Interviewer: The target is an HTH araC/xylS-type domain-containing protein from Spirochaetota.

Its sequence: MIVTSPIPYLCLVRLKKACSLLIQTSFPVTQISQLCGFNDSNFFCKLFRRKYSESPLRYRRKMVKQQSLKT

The starting antibody Fv, numbered sequentially along each chain: VH: QVQLVQSGAEVKKPGSSVKVSCKASGGSSNKLYVSWVRQAPGQGLEWMGGIVSLADLTNYAQKFQGRVTITADESTSTAYMELSSLRSEDTAVYYCARESNEALKESTSGSLLFVIWGQGTTVTVSS VL: QSALTQPASVSASPGQSITISCTGTSSDIGAYNGVSWYQQHPGKAPKLLIFDDSKRLSGVSHRFSGSKSGNTASLTISGLQAEDEADYYCASRASKGIGVFGTGTKVTVL

Designer: Nothing here is measured in a lab; structures and effects alike are computed predictions.

Interviewer: What does heavy Lys105Arg do?

Designer: It is predicted to be harmless, with no real gain. In CDR-H3, lysine lies against the target's helical Val64 and Lys65, and arginine, similarly long and positive, does the same. The starting design remains the reference, the best so far.

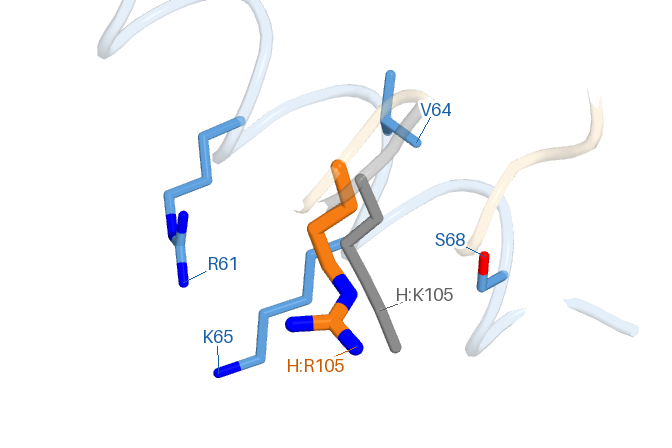
Heavy Lys105Arg near target Arg61, Val64, Lys65 and Ser68, with the old side chain gray, the new one orange and target residues blue. Throughout, dashed lines are the polar contacts of just the one model drawn; the discussion ignores those that don't recur across predictions.

Interviewer: And heavy Ser111Ile?

Designer: That mutant is a poorer predicted binder, so serine stays. The backbone of this CDR-H3 serine hydrogen-bonds to Ser26 in a target loop. With isoleucine, the complex cannot be modelled confidently. A bulky, branched side chain may disturb that close approach.

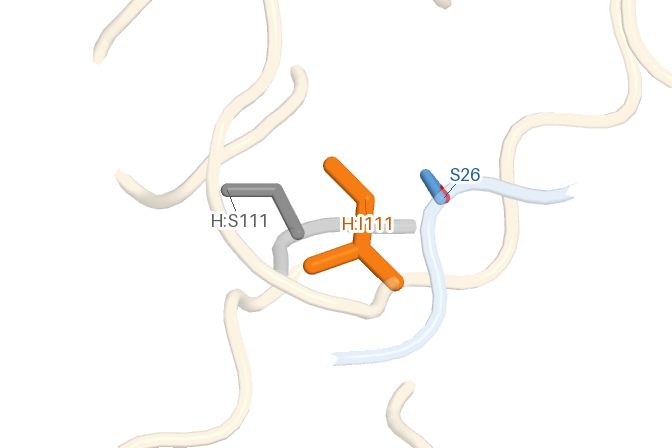
Heavy Ser111Ile with target Ser26.

Interviewer: What about its neighbor, heavy Gly110Ser?

Designer: It is predicted to impair binding and is dropped. The glycine only grazes target Ser26 and Pro28, yet the serine mutant has no reliable placement. Perhaps CDR-H3 needs a backbone shape that glycine adopts easily, or lacks room for a side chain.

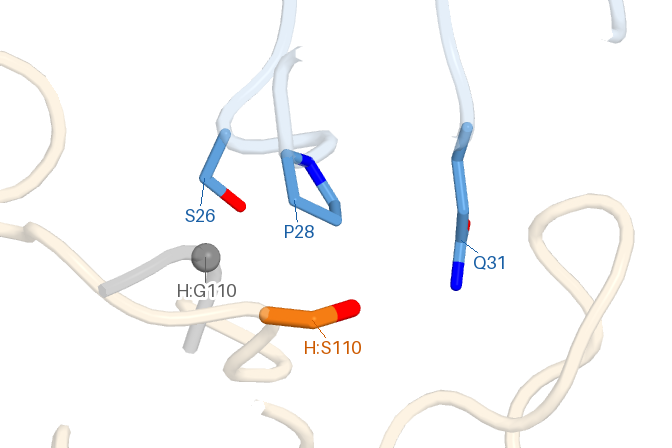
Heavy Gly110Ser with target Ser26, Pro28 and Gln31.

Interviewer: How does heavy Ser107Thr fare?

Designer: The predicted effect is positive, and this becomes the reference. The CDR-H3 serine has no consistent contact, whereas threonine brushes target Ser26, Leu57 and Arg60. Such faint contacts explain little, though the added methyl group might fill space or steady the loop.

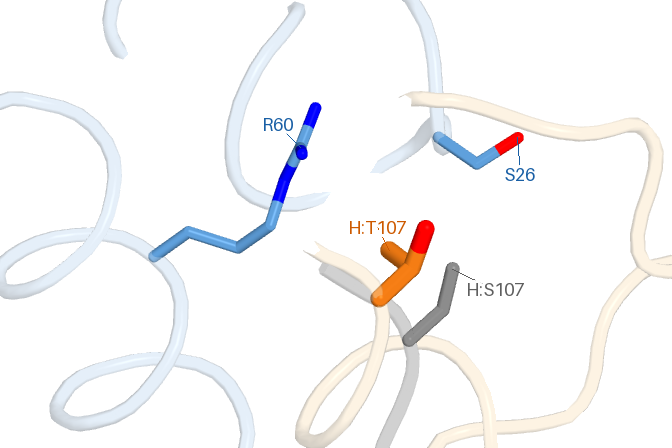
Heavy Ser107Thr with target Ser26 and Arg60.

Interviewer: What does heavy Lys105Arg do on this background?

Designer: Predicted binding is again about unchanged, and lysine stays. Here lysine touches target Val64, and its backbone hydrogen-bonds to target Arg61. Arginine lacks that bond but reaches both Val64 and Lys65, apparently an even trade.

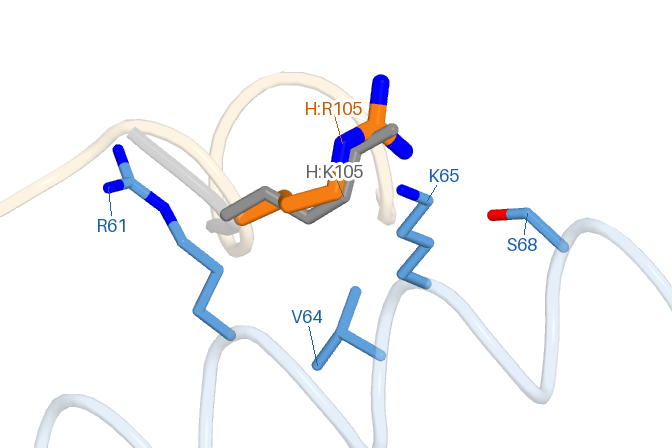
Heavy Lys105Arg on the Thr107 background, with target Arg61, Val64, Lys65 and Ser68.

Interviewer: What happens with light Lys96Met?

Designer: The predicted effect is neutral, so the reference stands. This CDR-L3 lysine skims target Gln31 and Leu35, while methionine settles against Gln34 and Leu35. A nonpolar chain suits a leucine neighbor, but closer contact brings no evident benefit here.

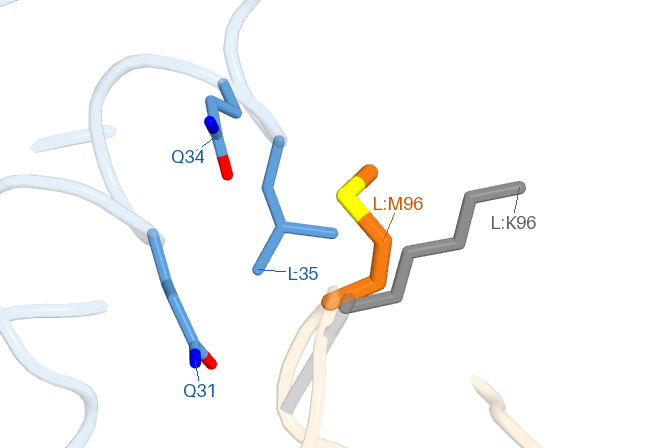
Light Lys96Met with target Gln31, Gln34 and Leu35.

Interviewer: Take heavy Asn59Thr together with heavy Gly110Leu.

Designer: The pair is expected to reduce affinity sharply, and neither is kept. In the reference, Asn59 of CDR-H2 lightly touches target Phe27, and Gly110 skirts target Ser26, Phe27 and Pro28. The mutant's binding position is uncertain. I suspect the leucine, given the serine result, but the two effects cannot be separated.

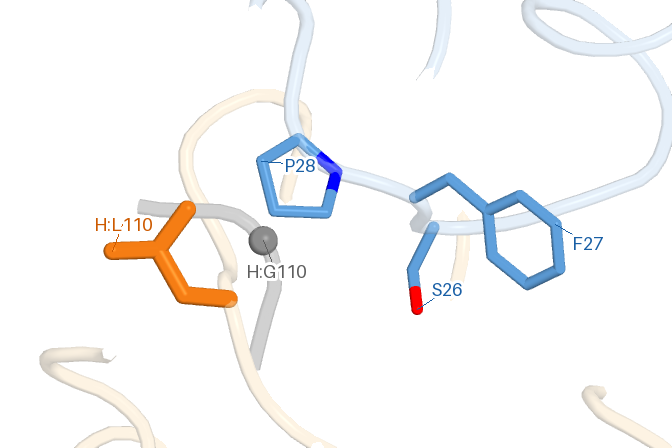
Heavy Gly110Leu with target Ser26, Phe27 and Pro28.

Interviewer: And heavy Leu104Ile?

Designer: It is predicted to be harmless but no better, so leucine stays. This CDR-H3 residue rests on target Thr25, Ser26, Arg60 and Val64. Isoleucine retains Thr25 and Arg60, while heavy Thr107 now packs against target Ser26 and heavy Leu57 against target Leu35. Those gains may offset the losses.

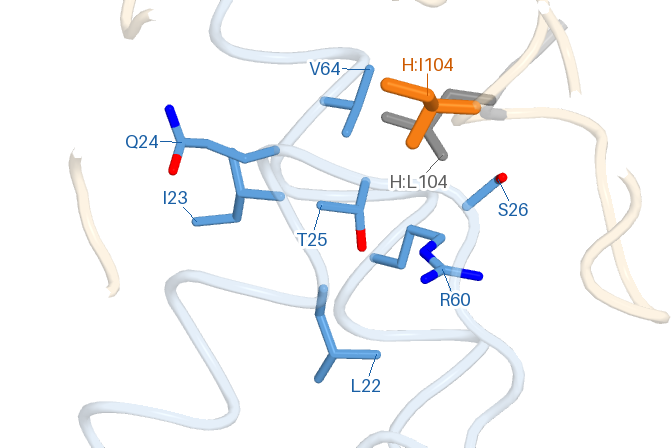
Heavy Leu104Ile with target Leu22 through Ser26, Arg60 and Val64.

Interviewer: What about heavy Asn30Ser?

Designer: Affinity is expected to stay about level, and the reference is unchanged. The CDR-H1 asparagine makes no lasting contact, and serine just brushes target Gln24. Both polar residues seem too peripheral to matter much.

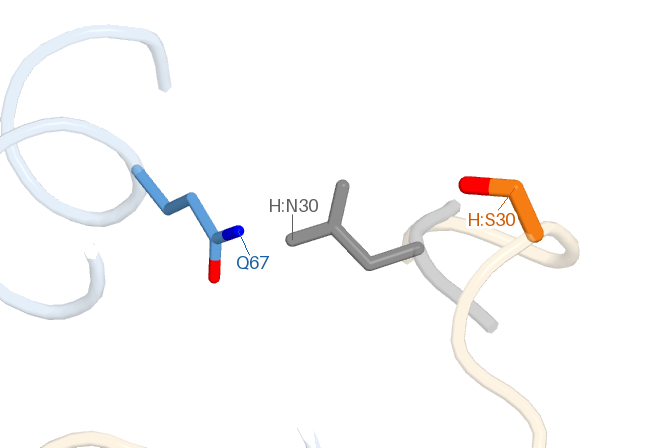
Heavy Asn30Ser with target Gln67.

Interviewer: How do heavy Leu54Ser and heavy Lys105Met fare together?

Designer: They make a better predicted binder, which becomes the reference. In CDR-H2, Leu54 leans on target Gln24, while the smaller serine only grazes Ser20 and Gln24. Met105 keeps the backbone hydrogen bond to target Arg61 and the contact with Val64, and adds Lys65. Heavy Leu57 gains target Leu35, and heavy Val52 loses target Gln24.

Interviewer: Why might that chemistry suit?

Designer: Methionine offers a long, flexible chain without bringing positive charge to target Arg61 and Lys65, and serine puts a polar group beside a polar patch. Either could account for the gain, since neither appears alone.

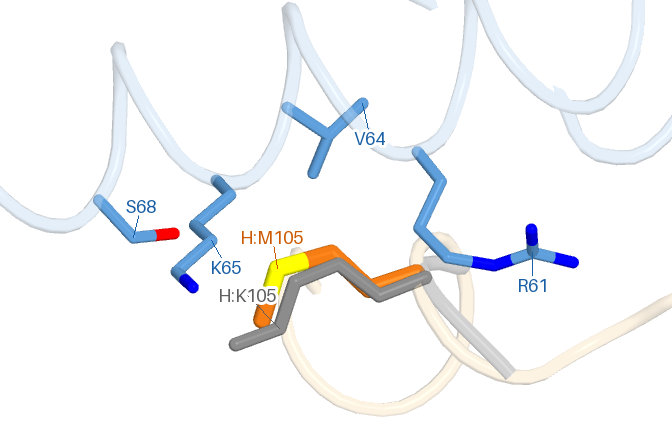
Heavy Lys105Met with target Arg61, Val64, Lys65 and Ser68.

Interviewer: What does light Arg93Asp do?

Designer: It is predicted to be very harmful, so arginine stays. In CDR-L3, arginine hydrogen-bonds to target Ser26 and lies across Phe27 and Pro28. Aspartate leaves no dependable model of the complex. A short, negatively charged side chain probably covers those nonpolar rings badly.

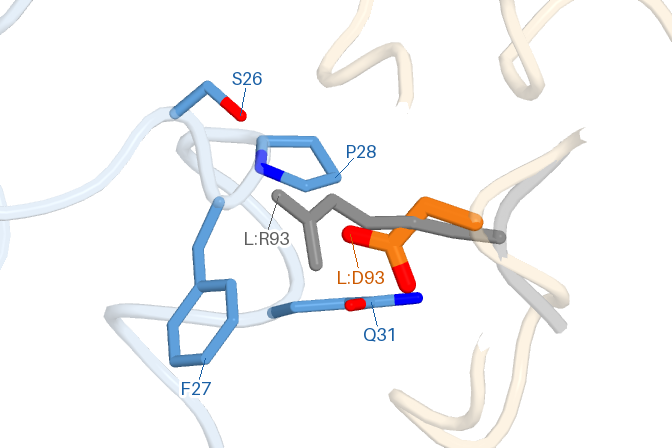
Light Arg93Asp, laid onto the earlier design's pose, with target Ser26, Phe27, Pro28 and Gln31.

Interviewer: And heavy Gly110Gln with light Lys96Gln?

Designer: The predicted effect is strongly negative, and both are discarded. Gln110 presses against target Ser26, Phe27 and Pro28, which glycine merely skims. Light Gln96 still grazes target Gln31 and now Leu35 too. Heavy Tyr33 picks up target Gln24, but heavy Met105 loses its backbone bond to target Arg61. Added bulk at 110 may displace CDR-H3, although the light-chain mutation could contribute.

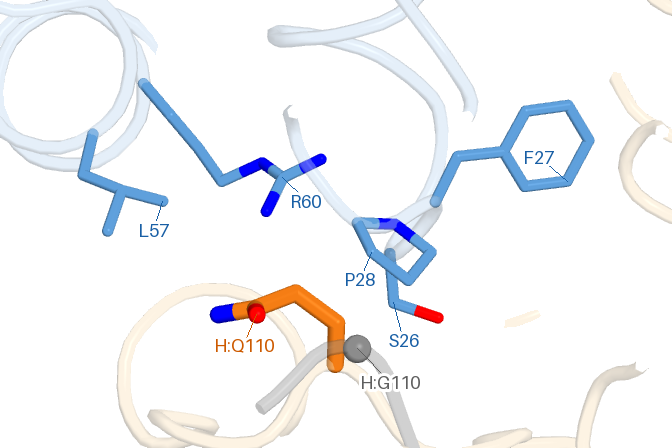
Heavy Gly110Gln with target Ser26, Phe27, Pro28, Leu57 and Arg60.

Interviewer: How about heavy Leu112Arg?

Designer: This mutant is a poorer predicted binder, so leucine remains. Either residue at this CDR-H3 position makes only glancing contact with target Ser26, so the contacts don't explain the decline. Leucine might support the antibody's own packing in a way a charged residue cannot.

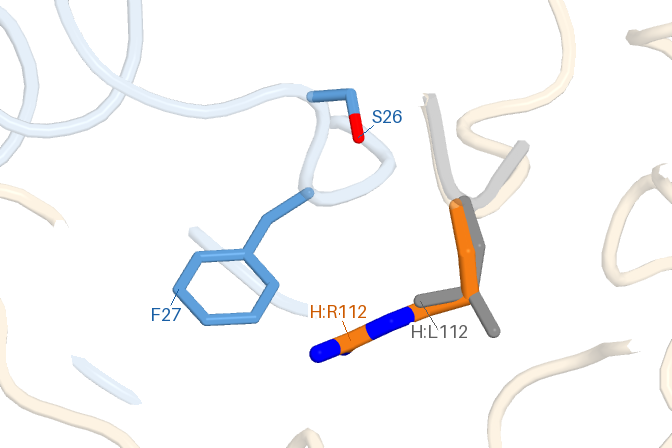
Heavy Leu112Arg with target Ser26 and Phe27.

Interviewer: What comes of heavy Leu57Tyr with heavy Gly110Val?

Designer: Together they are predicted to impair binding severely, and the reference holds. Leu57 in CDR-H2 makes a natural hydrophobic match with target Phe27 and Leu35, and Gly110 lies lightly along target Ser26 to Pro28. The mutant cannot be placed with confidence. Tyrosine might be too large, but losing the glycine could be explanation enough.

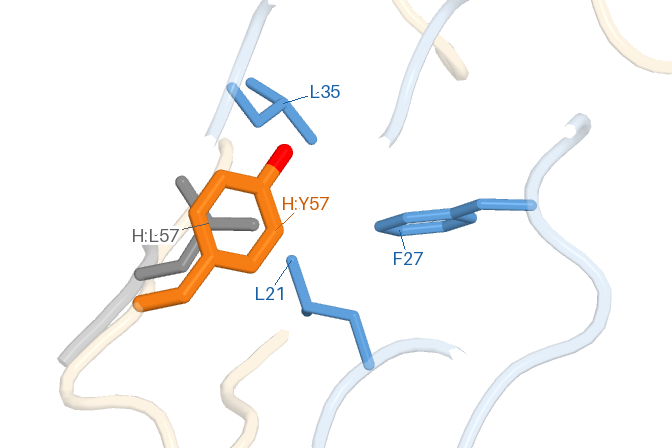
Heavy Leu57Tyr with target Leu21, Phe27 and Leu35.

Interviewer: And heavy Met105Leu with heavy Gly110Ala?

Designer: That combination is expected to reduce affinity greatly and is set aside. Leu105 still meets target Val64 and Lys65 but lacks the backbone bond to Arg61. Ala110 sits against target Pro28, in place of glycine's light touch along that loop. Heavy Tyr33 gains target Gln24, while heavy Leu104 loses target Arg60 and light Arg93 loses target Pro28. Even a methyl group at 110 may crowd its neighbors, though alanine's share is not isolated.

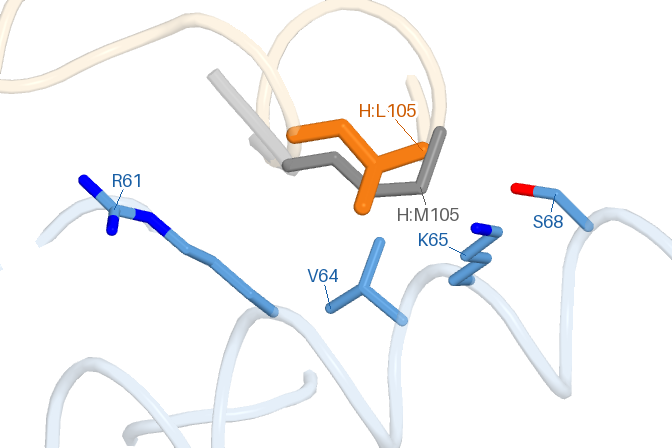
Heavy Met105Leu with target Arg61, Val64, Lys65 and Ser68.

Interviewer: What does light Arg93Tyr do?

Designer: It is predicted to improve binding and becomes the reference. Tyrosine gives up arginine's hydrogen bond to target Ser26 but keeps contact with Phe27 and Pro28. Light Asn33 now meets target Pro28, and heavy Tyr33 and Val52 reach target Gln24. Aromatic rings pack well with phenylalanine and proline. Taken with the aspartate result, this suggests that covering those residues matters more than the positive charge or the hydrogen bond.

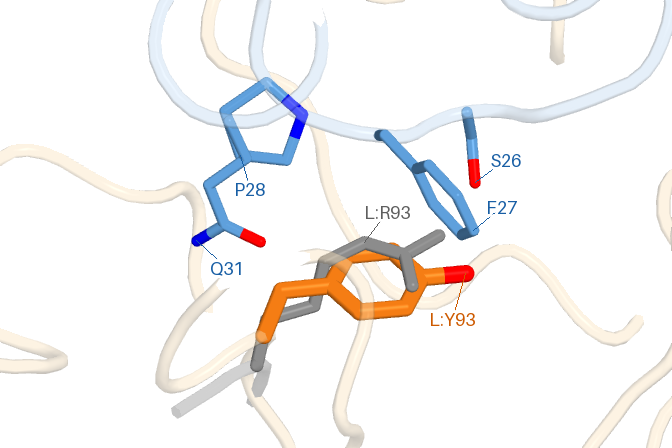
Light Arg93Tyr with target Ser26, Phe27, Pro28 and Gln31.

Interviewer: Which design is best overall?

Designer: The one carrying heavy Leu54Ser, Lys105Met and Ser107Thr plus light Arg93Tyr. It is a far better predicted binder than the start, and its interface is modelled confidently.

Its sequence: VH: QVQLVQSGAEVKKPGSSVKVSCKASGGSSNKLYVSWVRQAPGQGLEWMGGIVSSADLTNYAQKFQGRVTITADESTSTAYMELSSLRSEDTAVYYCARESNEALMETTSGSLLFVIWGQGTTVTVSS VL: QSALTQPASVSASPGQSITISCTGTSSDIGAYNGVSWYQQHPGKAPKLLIFDDSKRLSGVSHRFSGSKSGNTASLTISGLQAEDEADYYCASYASKGIGVFGTGTKVTVL

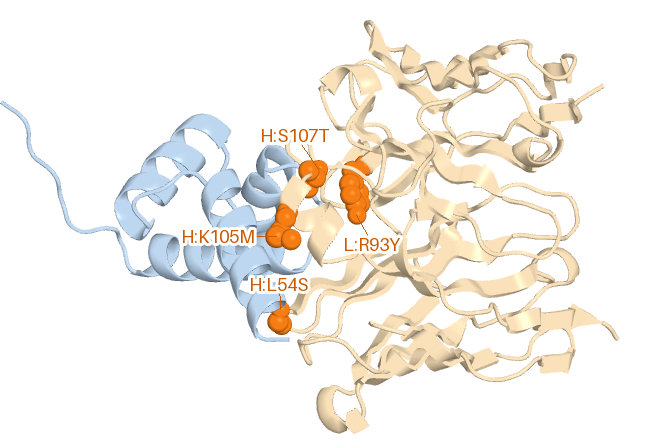
The whole final complex, target pale blue and binder pale orange, with side chains that differ from the start as orange spheres.

Interviewer: So what does this target want from a binder?

Designer: The predictions favor a close fit around its loop from Thr25 to Pro28. Target Ser26 takes hydrogen bonds from heavy Glu99 and the backbone of heavy Ser111, with heavy Leu104 and Leu113 packed alongside. Target Phe27 and Pro28 suit an aromatic residue at light 93, and hydrophobic heavy Leu57 bridges target Phe27 and Leu35.

Around that core, the backbones of light Lys96 and Gly97 hydrogen-bond to target Gln31. In the final model, small, polar heavy Ser54 bonds to target Gln24, and heavy Asn101 to target Ser68. Uncharged heavy Met105 lies along target Arg61, Val64 and Lys65, though its benefit is seen only together with Ser54. Threonine is preferred to serine at heavy 107.

The predictions argue against aspartate at light 93, isoleucine at heavy 111 and arginine at heavy 112. Above all, they favor keeping glycine at heavy 110: every mutant that replaces it is a poorer predicted binder, although only serine appears there as a single mutation.